# Tuning a nanobody against a STAS/SEC14 domain-containing protein

The target was a STAS/SEC14 domain-containing protein from a Rhodospirillaceae bacterium, or possibly one domain of that protein.

Target sequence: MTERGGAGGLAHGIDRGVTYRIDPDRRLVVVTYIGAVTLDDIRTAQQMARADPAFDPGFAVLMDGLHADFSALSAEDLAKIARATPSARGGRRAIVVDTQLNYGLARMFSSISEAQGQGFPFALFDNLEDALRWLNG

Starting nanobody (VHH): QVQLQESGGGLVQAGGSLRLSCAASGTNVEYRGMGWYRQAPGKQREWVAGILYSGITLYADFVKGRFTISRDNAKNTVFLQMNSLKPEDTAVYYCNRMGPDLRTGLGPWGKGTQVTVSS

The two are predicted to dock like this:
Amino acid sequence: MTERGGAGGLAHGIDRGVTYRIDPDRRLVVVTYIGAVTLDDIRTAQQMARADPAFDPGFAVLMDGLHADFSALSAEDLAKIARATPSARGGRRAIVVDTQLNYGLARMFSSISEAQGQGFPFALFDNLEDALRWLNG
Amino acid sequence: QVQLQESGGGLVQAGGSLRLSCAASGTNVEYRGMGWYRQAPGKQREWVAGILYSGITLYADFVKGRFTISRDNAKNTVFLQMNSLKPEDTAVYYCNRMGPDLRTGLGPWGKGTQVTVSS
Repeated sequence: MTERGGAGGLAHGIDRGVTYRIDPDRRLVVVTYIGAVTLDDIRTAQQMARADPAFDPGFAVLMDGLHADFSALSAEDLAKIARATPSARGGRRAIVVDTQLNYGLARMFSSISEAQGQGFPFALFDNLEDALRWLNG
Repeated sequence: QVQLQESGGGLVQAGGSLRLSCAASGTNVEYRGMGWYRQAPGKQREWVAGILYSGITLYADFVKGRFTISRDNAKNTVFLQMNSLKPEDTAVYYCNRMGPDLRTGLGPWGKGTQVTVSS
């Protein structure tokens, strides 16, 4: 399993960052968020992952945010992220958060999912096991 | 039921090393962020290190490169390699599942393993 660098970086003793790894055997990109996450962190991680030679737009994406605080993101920020995710490629995206810490994100995500209807490739979970199961289904 | 069994502590001279182990059951150490915590007499339990699903490791500032957290997913076990030990590292060490802020363990707590560093 190969890990590549991402936005914000992770260093010894740092409580904030974002990074990714690509697992070709599982056809999976894992993006890990820690601490307070900004839109720029998400954009940079996406750009770096897409430029990675191992990247395949058909891979599923697991966004592991169990230890992340997304409260700085607005509904407009989420809409920008959703628009930047091309619907023609088909890869599923699961976002895992602690929903008590990220209650606002969960509410905004629910509204965007309802508005976009069928074919919306994102789902929000509060645990990794359910997210991974959904990504395989 | 989550059960956590810590081992590997002992008495060691300053500058020495110890390797702690945490055997877990009732939780999957790969899918659950796992951490090491410590508690000295009369003090609050404090976070030492963590390891996440992706394999990313995180450390409290006081570690300063001296400790390394790792895991063996097949044995459902987490480790803490402790080098260059100092008397201020003397504490009971515990493992646990990390909460959303990393520094809060979810419980239940094991008995811990005593680490005593002599000057």

Residues are numbered sequentially along each chain, not by an antibody scheme. All structures and binding effects here were computed, so experiments might show something different.

The site spanned strands, helices and loops of the target. In the binder's CDR2, Tyr53 lay against a hydrophobic patch of target Val30, Leu62, Leu128 and Leu132, while binder Leu52, Ser54, Ile56 and Leu58 met the strands. Tyr31 of CDR1 rested on target Glu129 and Leu132, and CDR3 reached target His67 and Asp98. Each mutant was made from the best design so far, called the working design, and compared with it.

## Mutant 1: S54R

Applied to the starting binder, S54R was predicted to be highly detrimental to binding. Binder Ser54 had hydrogen-bonded to target Thr32 and made a backbone hydrogen bond with target Arg21. The mutant could not be placed reliably, so its contacts were unknown, but a long, positive side chain probably suited neither the space nor the charge beside Arg21. The mutation was dropped.

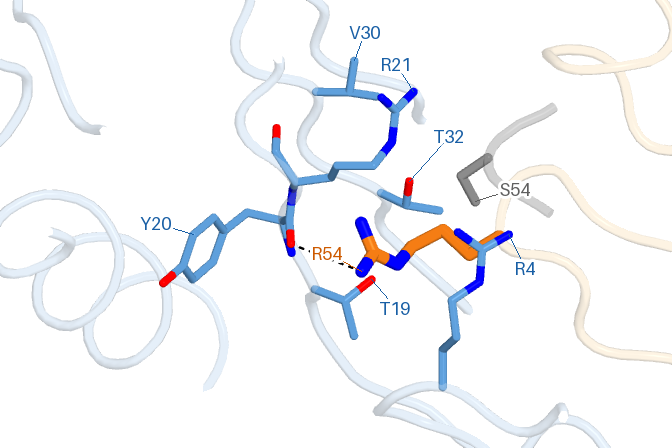
S54R is shown near target Thr19, Arg21, Val30 and Thr32, with the old side chain gray, the new one orange and target residues blue. These views use one predicted model apiece and draw its polar contacts as dashes; only those that persist from model to model count as bonds in the text.

## Mutant 2: Y53W+S54F

The binder carrying Y53W+S54F fell far short of the working design in predicted binding and was discarded. No dependable binding mode emerged. Both CDR2 side chains grew, which may have crowded the target's hydrophobic patch, and phenylalanine lacked the hydroxyl that binder Ser54 had offered target Thr32. Either mutation could have been responsible.

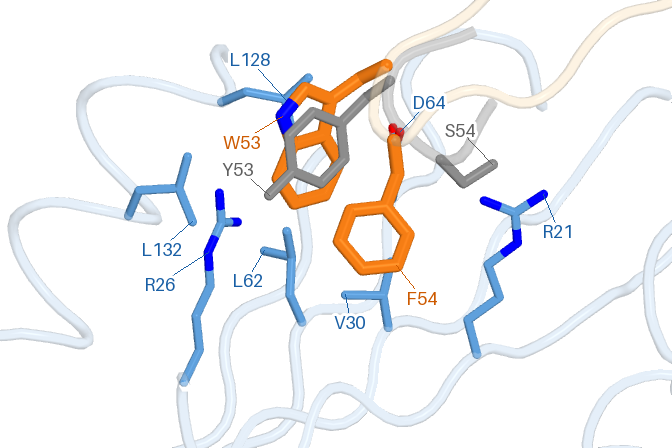
Y53W+S54F is shown with target Arg21, Val30, Leu62, Leu128 and Leu132.

## Mutant 3: G33V+P100L

Within the binder, G33V+P100L sharply decreased predicted affinity. Gly33 of CDR1 had only grazed target His67, while Pro100 of CDR3 had rested on target Asp98. The new interface was uncertain. Replacing glycine and proline alters backbone preferences as well as bulk, so either loop may have changed shape. Neither mutation was kept.

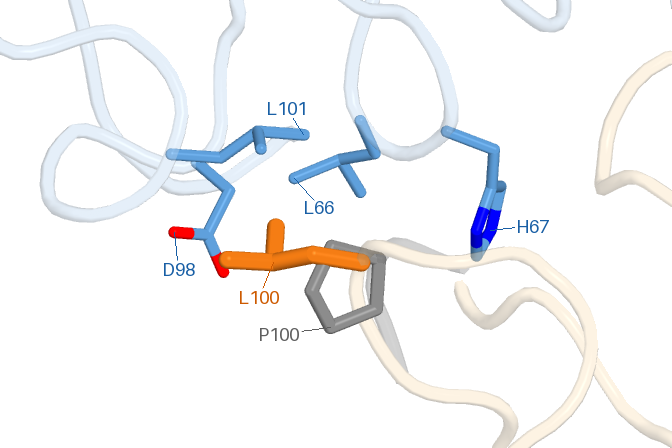
P100L is overlaid on the earlier pose beside target Leu66, His67, Asp98 and Leu101.

## Mutant 4: G33E+Y53P+S54G+R103I

With G33E+Y53P+S54G+R103I, the binder was predicted to hold the target far less firmly, and the working design stood. Binder Gly33 and Arg103 had made only marginal contact, with target His67 and Asp15 respectively. The CDR2 mutations removed more: the ring on the hydrophobic patch and the hydroxyl beside target Thr32. That made them plausible culprits, though there was no trustworthy complex to support the idea.

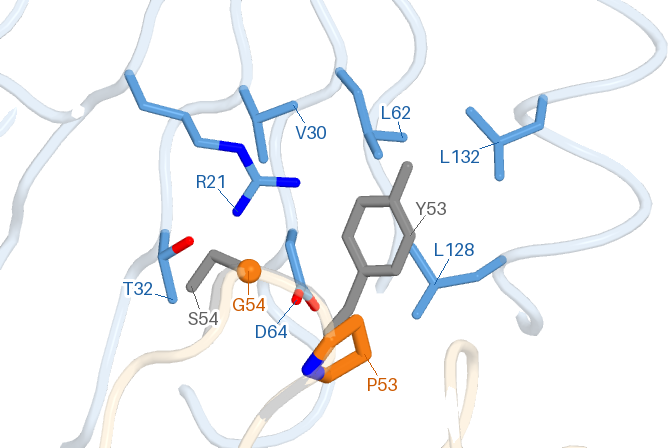
Y53P+S54G is overlaid on the earlier pose near target Arg21, Val30, Thr32 and Leu62.

## Mutant 5: N28T+L102G

Introducing N28T+L102G was predicted to harm binding severely, and the pair was rejected. Asn28 of CDR1 had no lasting target contact, whereas Leu102 of CDR3 had leaned on target His67. The mutant's position could not be established. Glycine may have cost that packing and loosened the loop, although a contribution from N28T could not be excluded.

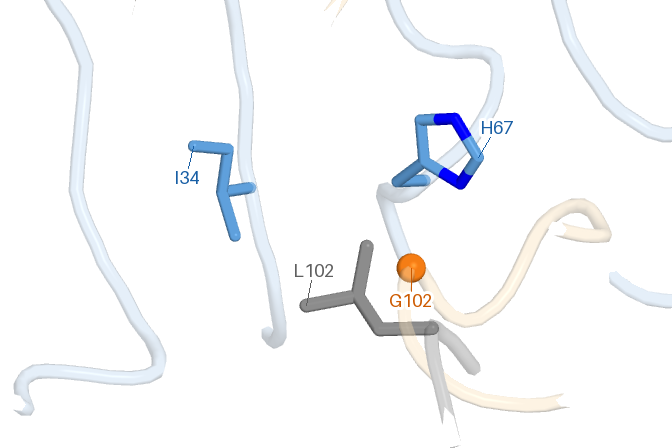
L102G is overlaid on the earlier pose beside target Ile34 and His67.

## Mutant 6: Y53K+P100R

The Y53K+P100R mutant greatly underperformed the working design in computed binding and was set aside. Without a reliable complex, only chemistry could suggest why. Lysine would have put a charge among the target's valine and leucines, where shedding water is costly. Arginine might have paired with target Asp98, but it also removed the backbone restraint of binder Pro100.

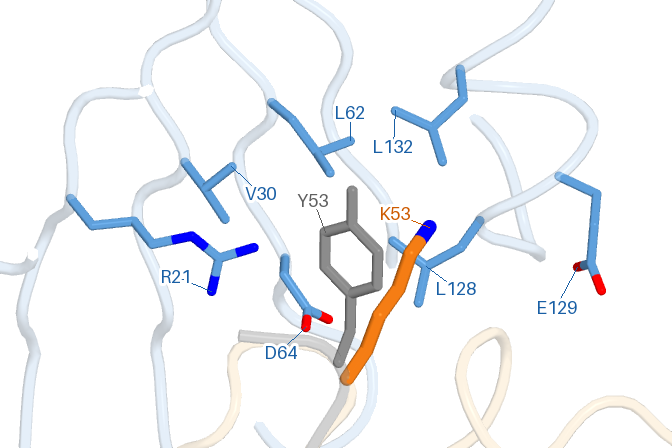
Y53K is overlaid on the earlier pose among target Val30, Leu62, Leu128 and Leu132.

## Mutant 7: L52K+Y53F+P100W+L102F

The L52K+Y53F+P100W+L102F combination greatly lowered modelled affinity and was not retained. Binder Leu52 had packed against target Ile34 and His67, and the new contacts were undefined. A charge in its place, or a bulky tryptophan beside target Asp98, may have disrupted the fit. The two phenylalanines were milder substitutions, but could not be judged separately here.

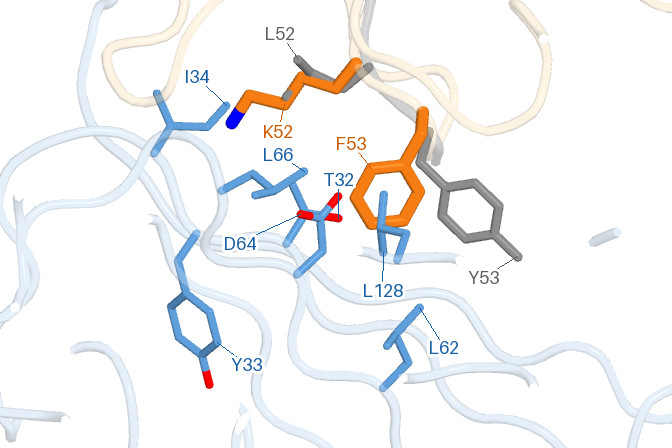
L52K+Y53F is overlaid on the earlier pose near target Thr32, Ile34, Leu62 and Leu128.

## Mutant 8: Y53V+S54G+P100I+L102Y

With Y53V+S54G+P100I+L102Y, the binder's expected grip was much weaker, so the working design remained. No clear arrangement on the target was found. Valine was hydrophobic but perhaps too short to cover the patch as binder Tyr53 had. The loss of binder Ser54 and the CDR3 changes beside target Asp98 and His67 offered other explanations.

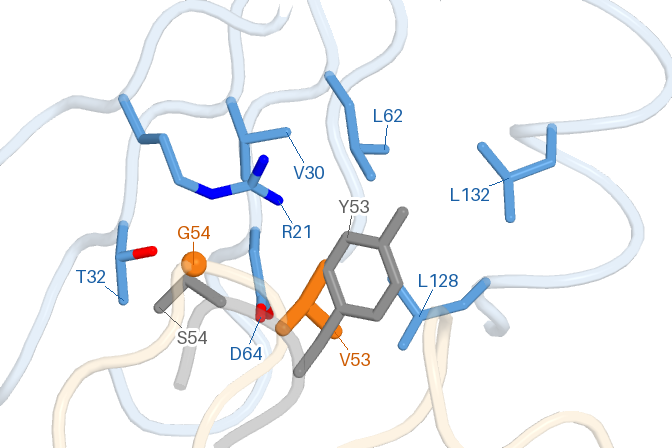
Y53V+S54G is shown with target Arg21, Val30, Thr32, Leu62 and Leu128.

## Mutant 9: Y31R+G55Y+I56V+G99L

Applied together, Y31R+G55Y+I56V+G99L was predicted to be very damaging to binding and was dropped. It removed the binder's ring on target Glu129 and Leu132 and shortened the side chain on target Thr19 and Thr32. It also enlarged binder Gly55, which had no regular partner, and Gly99, which had made a backbone hydrogen bond to target His67. The resulting complex was too uncertain to single out a cause.

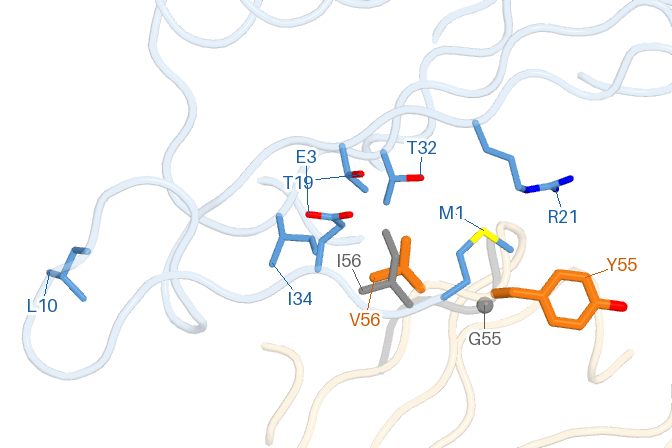
G55Y+I56V is shown with target Thr19, Arg21, Thr32 and Ile34.

## Mutant 10: G55D

The binder carrying G55D outperformed the working design in predicted binding and replaced it. Where glycine had made no persistent contact, Asp55 of CDR2 lightly touched target Arg21. Binder Leu58 also gained packing against target Leu10, while binder Ser54 lost its hydrogen bond to target Thr32. Attraction between the carboxylate and arginine was a reasonable explanation, although their direct contact was slight.

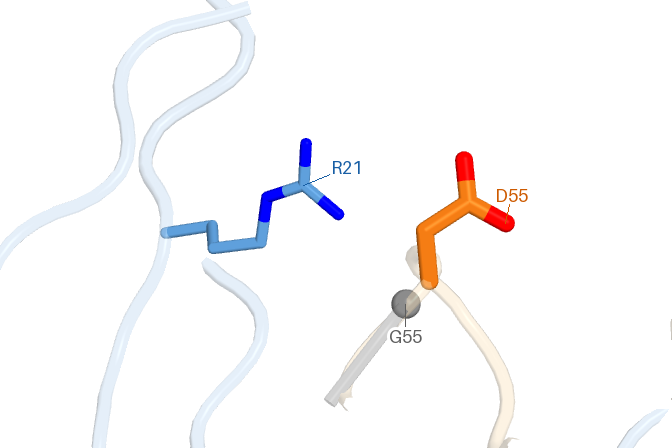
G55D is shown beside target Arg21.

## Mutant 11: Y53F+P100G+D101P+L102F

Within the G55D binder, Y53F+P100G+D101P+L102F increased predicted affinity, and all four mutations were carried forward. Binder Phe53 covered the same hydrophobic patch as tyrosine, suggesting that the hydroxyl was dispensable.

In CDR3, Pro100 had by then been packing against target Asp98 and Leu101. Gly100 instead made a backbone hydrogen bond to target Asp98, and Pro101, replacing an unengaged aspartate, took over target Leu101. Binder Phe102 met target Ile34 rather than His67, and binder Leu58 lost target Leu10. Shifting the proline may have improved the loop's fit, but no mutation was isolated. Y53F and L102F had also appeared in mutant 7, showing how little a combination revealed about each member.

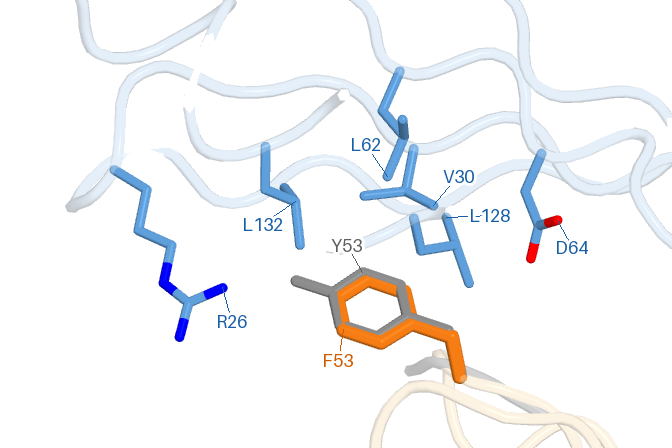
Y53F is shown among target Val30, Leu62, Leu128 and Leu132.

## Mutant 12: F102Y

With F102Y, the binder was predicted to hold the target about as firmly as before. Binder Tyr102 kept the contact with target Ile34, and added packing against target Asp15 and a hydrogen bond to its backbone. The extra contacts brought no clear gain, perhaps because the new bond merely replaced bonds to water. The working design kept Phe102.

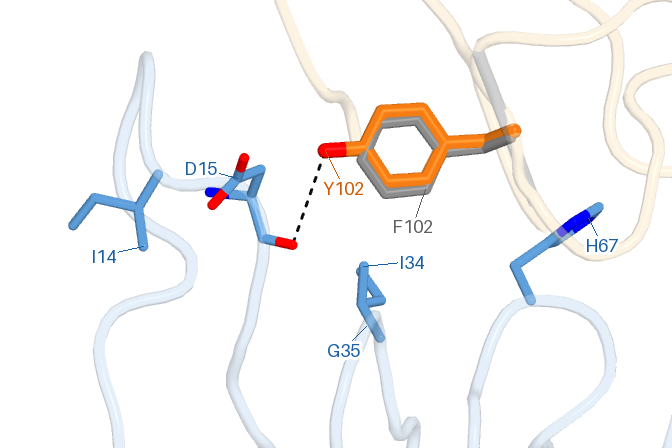
F102Y is shown with target Ile14, Asp15, Ile34, Gly35 and His67.

## Mutant 13: L58D+G99S+G100N+P101W

Introducing L58D+G99S+G100N+P101W was predicted to impair binding greatly, and the set was rejected. The mutant had no convincing placement. Aspartate brought a charge where binder Leu58 had met hydrophobic target Ile34, and tryptophan replaced the compact proline on target Leu101. Either might have hurt, as might replacing the CDR3 glycines that had made backbone hydrogen bonds to target His67 and Asp98.

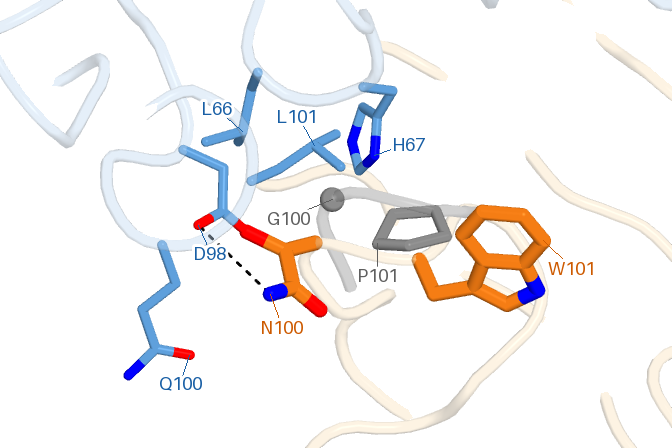
G100N+P101W is shown with target Leu66, His67, Asp98 and Leu101.

## Mutant 14: N28S+Y59Q+G100N+F102W

The N28S+Y59Q+G100N+F102W mutant roughly matched the working design in computed binding and was not adopted. Binder Asn100 traded glycine's bond to target Asp98 for hydrogen bonds to the backbones of target Leu66 and Ala68, and packed against target His67, Asp98 and Leu101. Binder Trp102 spread beyond target Ile34 to Ile14, Asp15 and Gly35.

However, binder Gln59 only brushed target Ile14, whereas Tyr59 had packed against target His12 and shared a backbone hydrogen bond with target Gly13. Binder Ser28, like asparagine, hardly reached target Glu129. Gains in CDR3 may have been cancelled by losses in CDR2.

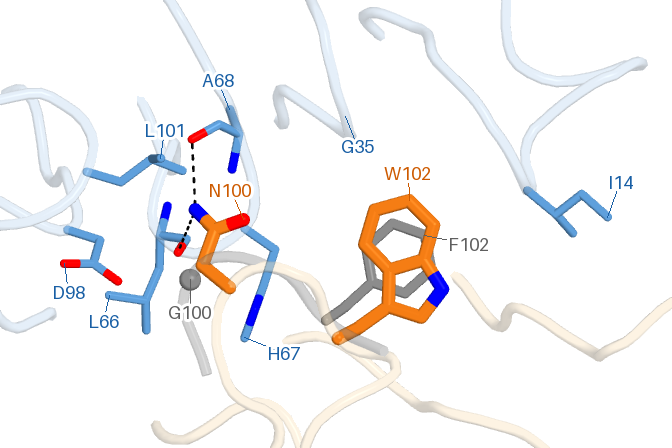
G100N+F102W is shown with target Ile14, Gly35, Leu66, His67, Ala68 and Asp98.

## Mutant 15: S54P+G99V

Within the binder, S54P+G99V raised predicted affinity, and both mutations were kept. Binder Ser54 had been only skimming target Glu3, Arg21, Val30 and Thr32, whereas Pro54 packed against Arg21 and Val30. Binder Phe53 also gained target Arg26.

In CDR3, Val99 made little contact with target His67, and the backbone hydrogen bond to that residue passed from Gly99 to Gly100, which released target Asp98. Binder Pro101 gained target Ala68, and binder Phe102 left target Ile34. A compact, rigid proline may have suited CDR2 better than the bulky residues or flexible glycine tried earlier, but its effect could not be separated from G99V.

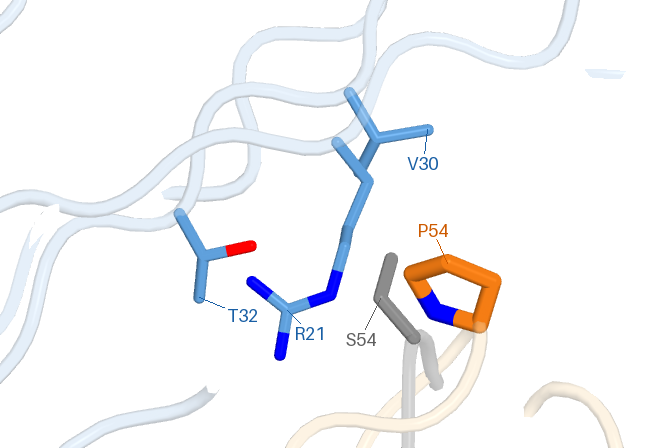
S54P is shown beside target Arg21, Val30 and Thr32.

## The final design

Mutant 15 was the best design overall, with far better predicted binding than the start. It carried Y53F+S54P+G55D+G99V+P100G+D101P+L102F, and its interface was modelled with confidence.

Final sequence: QVQLQESGGGLVQAGGSLRLSCAASGTNVEYRGMGWYRQAPGKQREWVAGILFPDITLYADFVKGRFTISRDNAKNTVFLQMNSLKPEDTAVYYCNRMVGPFRTGLGPWGKGTQVTVSS

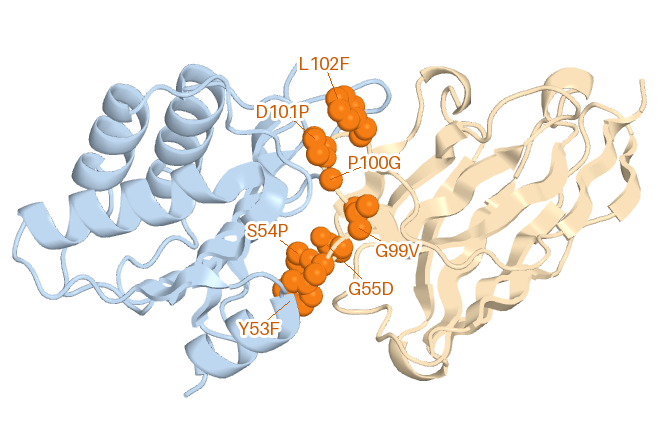
The whole final complex is shown with the target pale blue, the binder pale orange and side chains that differ from the start as orange spheres.

## What this target wants from a binder

The predictions favored an interface centered on CDR2: phenylalanine at binder position 53 on the target's hydrophobic patch, a compact residue such as proline at 54, and aspartate at 55. G55D was the only gain isolated to one mutation, and it ended in a salt bridge with target Arg21. Binder Leu52, Ile56 and Leu58 supplied aliphatic packing. In CDR1, Tyr31 covered target Glu129 and Leu132, and Glu30 formed a salt bridge with target Arg26.

In CDR3, the favored arrangement had Gly100 hydrogen-bonded to target His67, Pro101 against target Ala68, Asp69 and Leu101, and Arg103 bonded to the backbone of target Asp15. Binder position 102 accepted several aromatics, without a clear reward for extra contacts.

The predictions argued most directly against arginine at binder position 54. Less certainly, because they were tested only in combinations, they disfavored charges at 52, 53 or 58, a small residue or tryptophan at 53, phenylalanine or glycine at 54, large side chains at 100, and glycine at 102.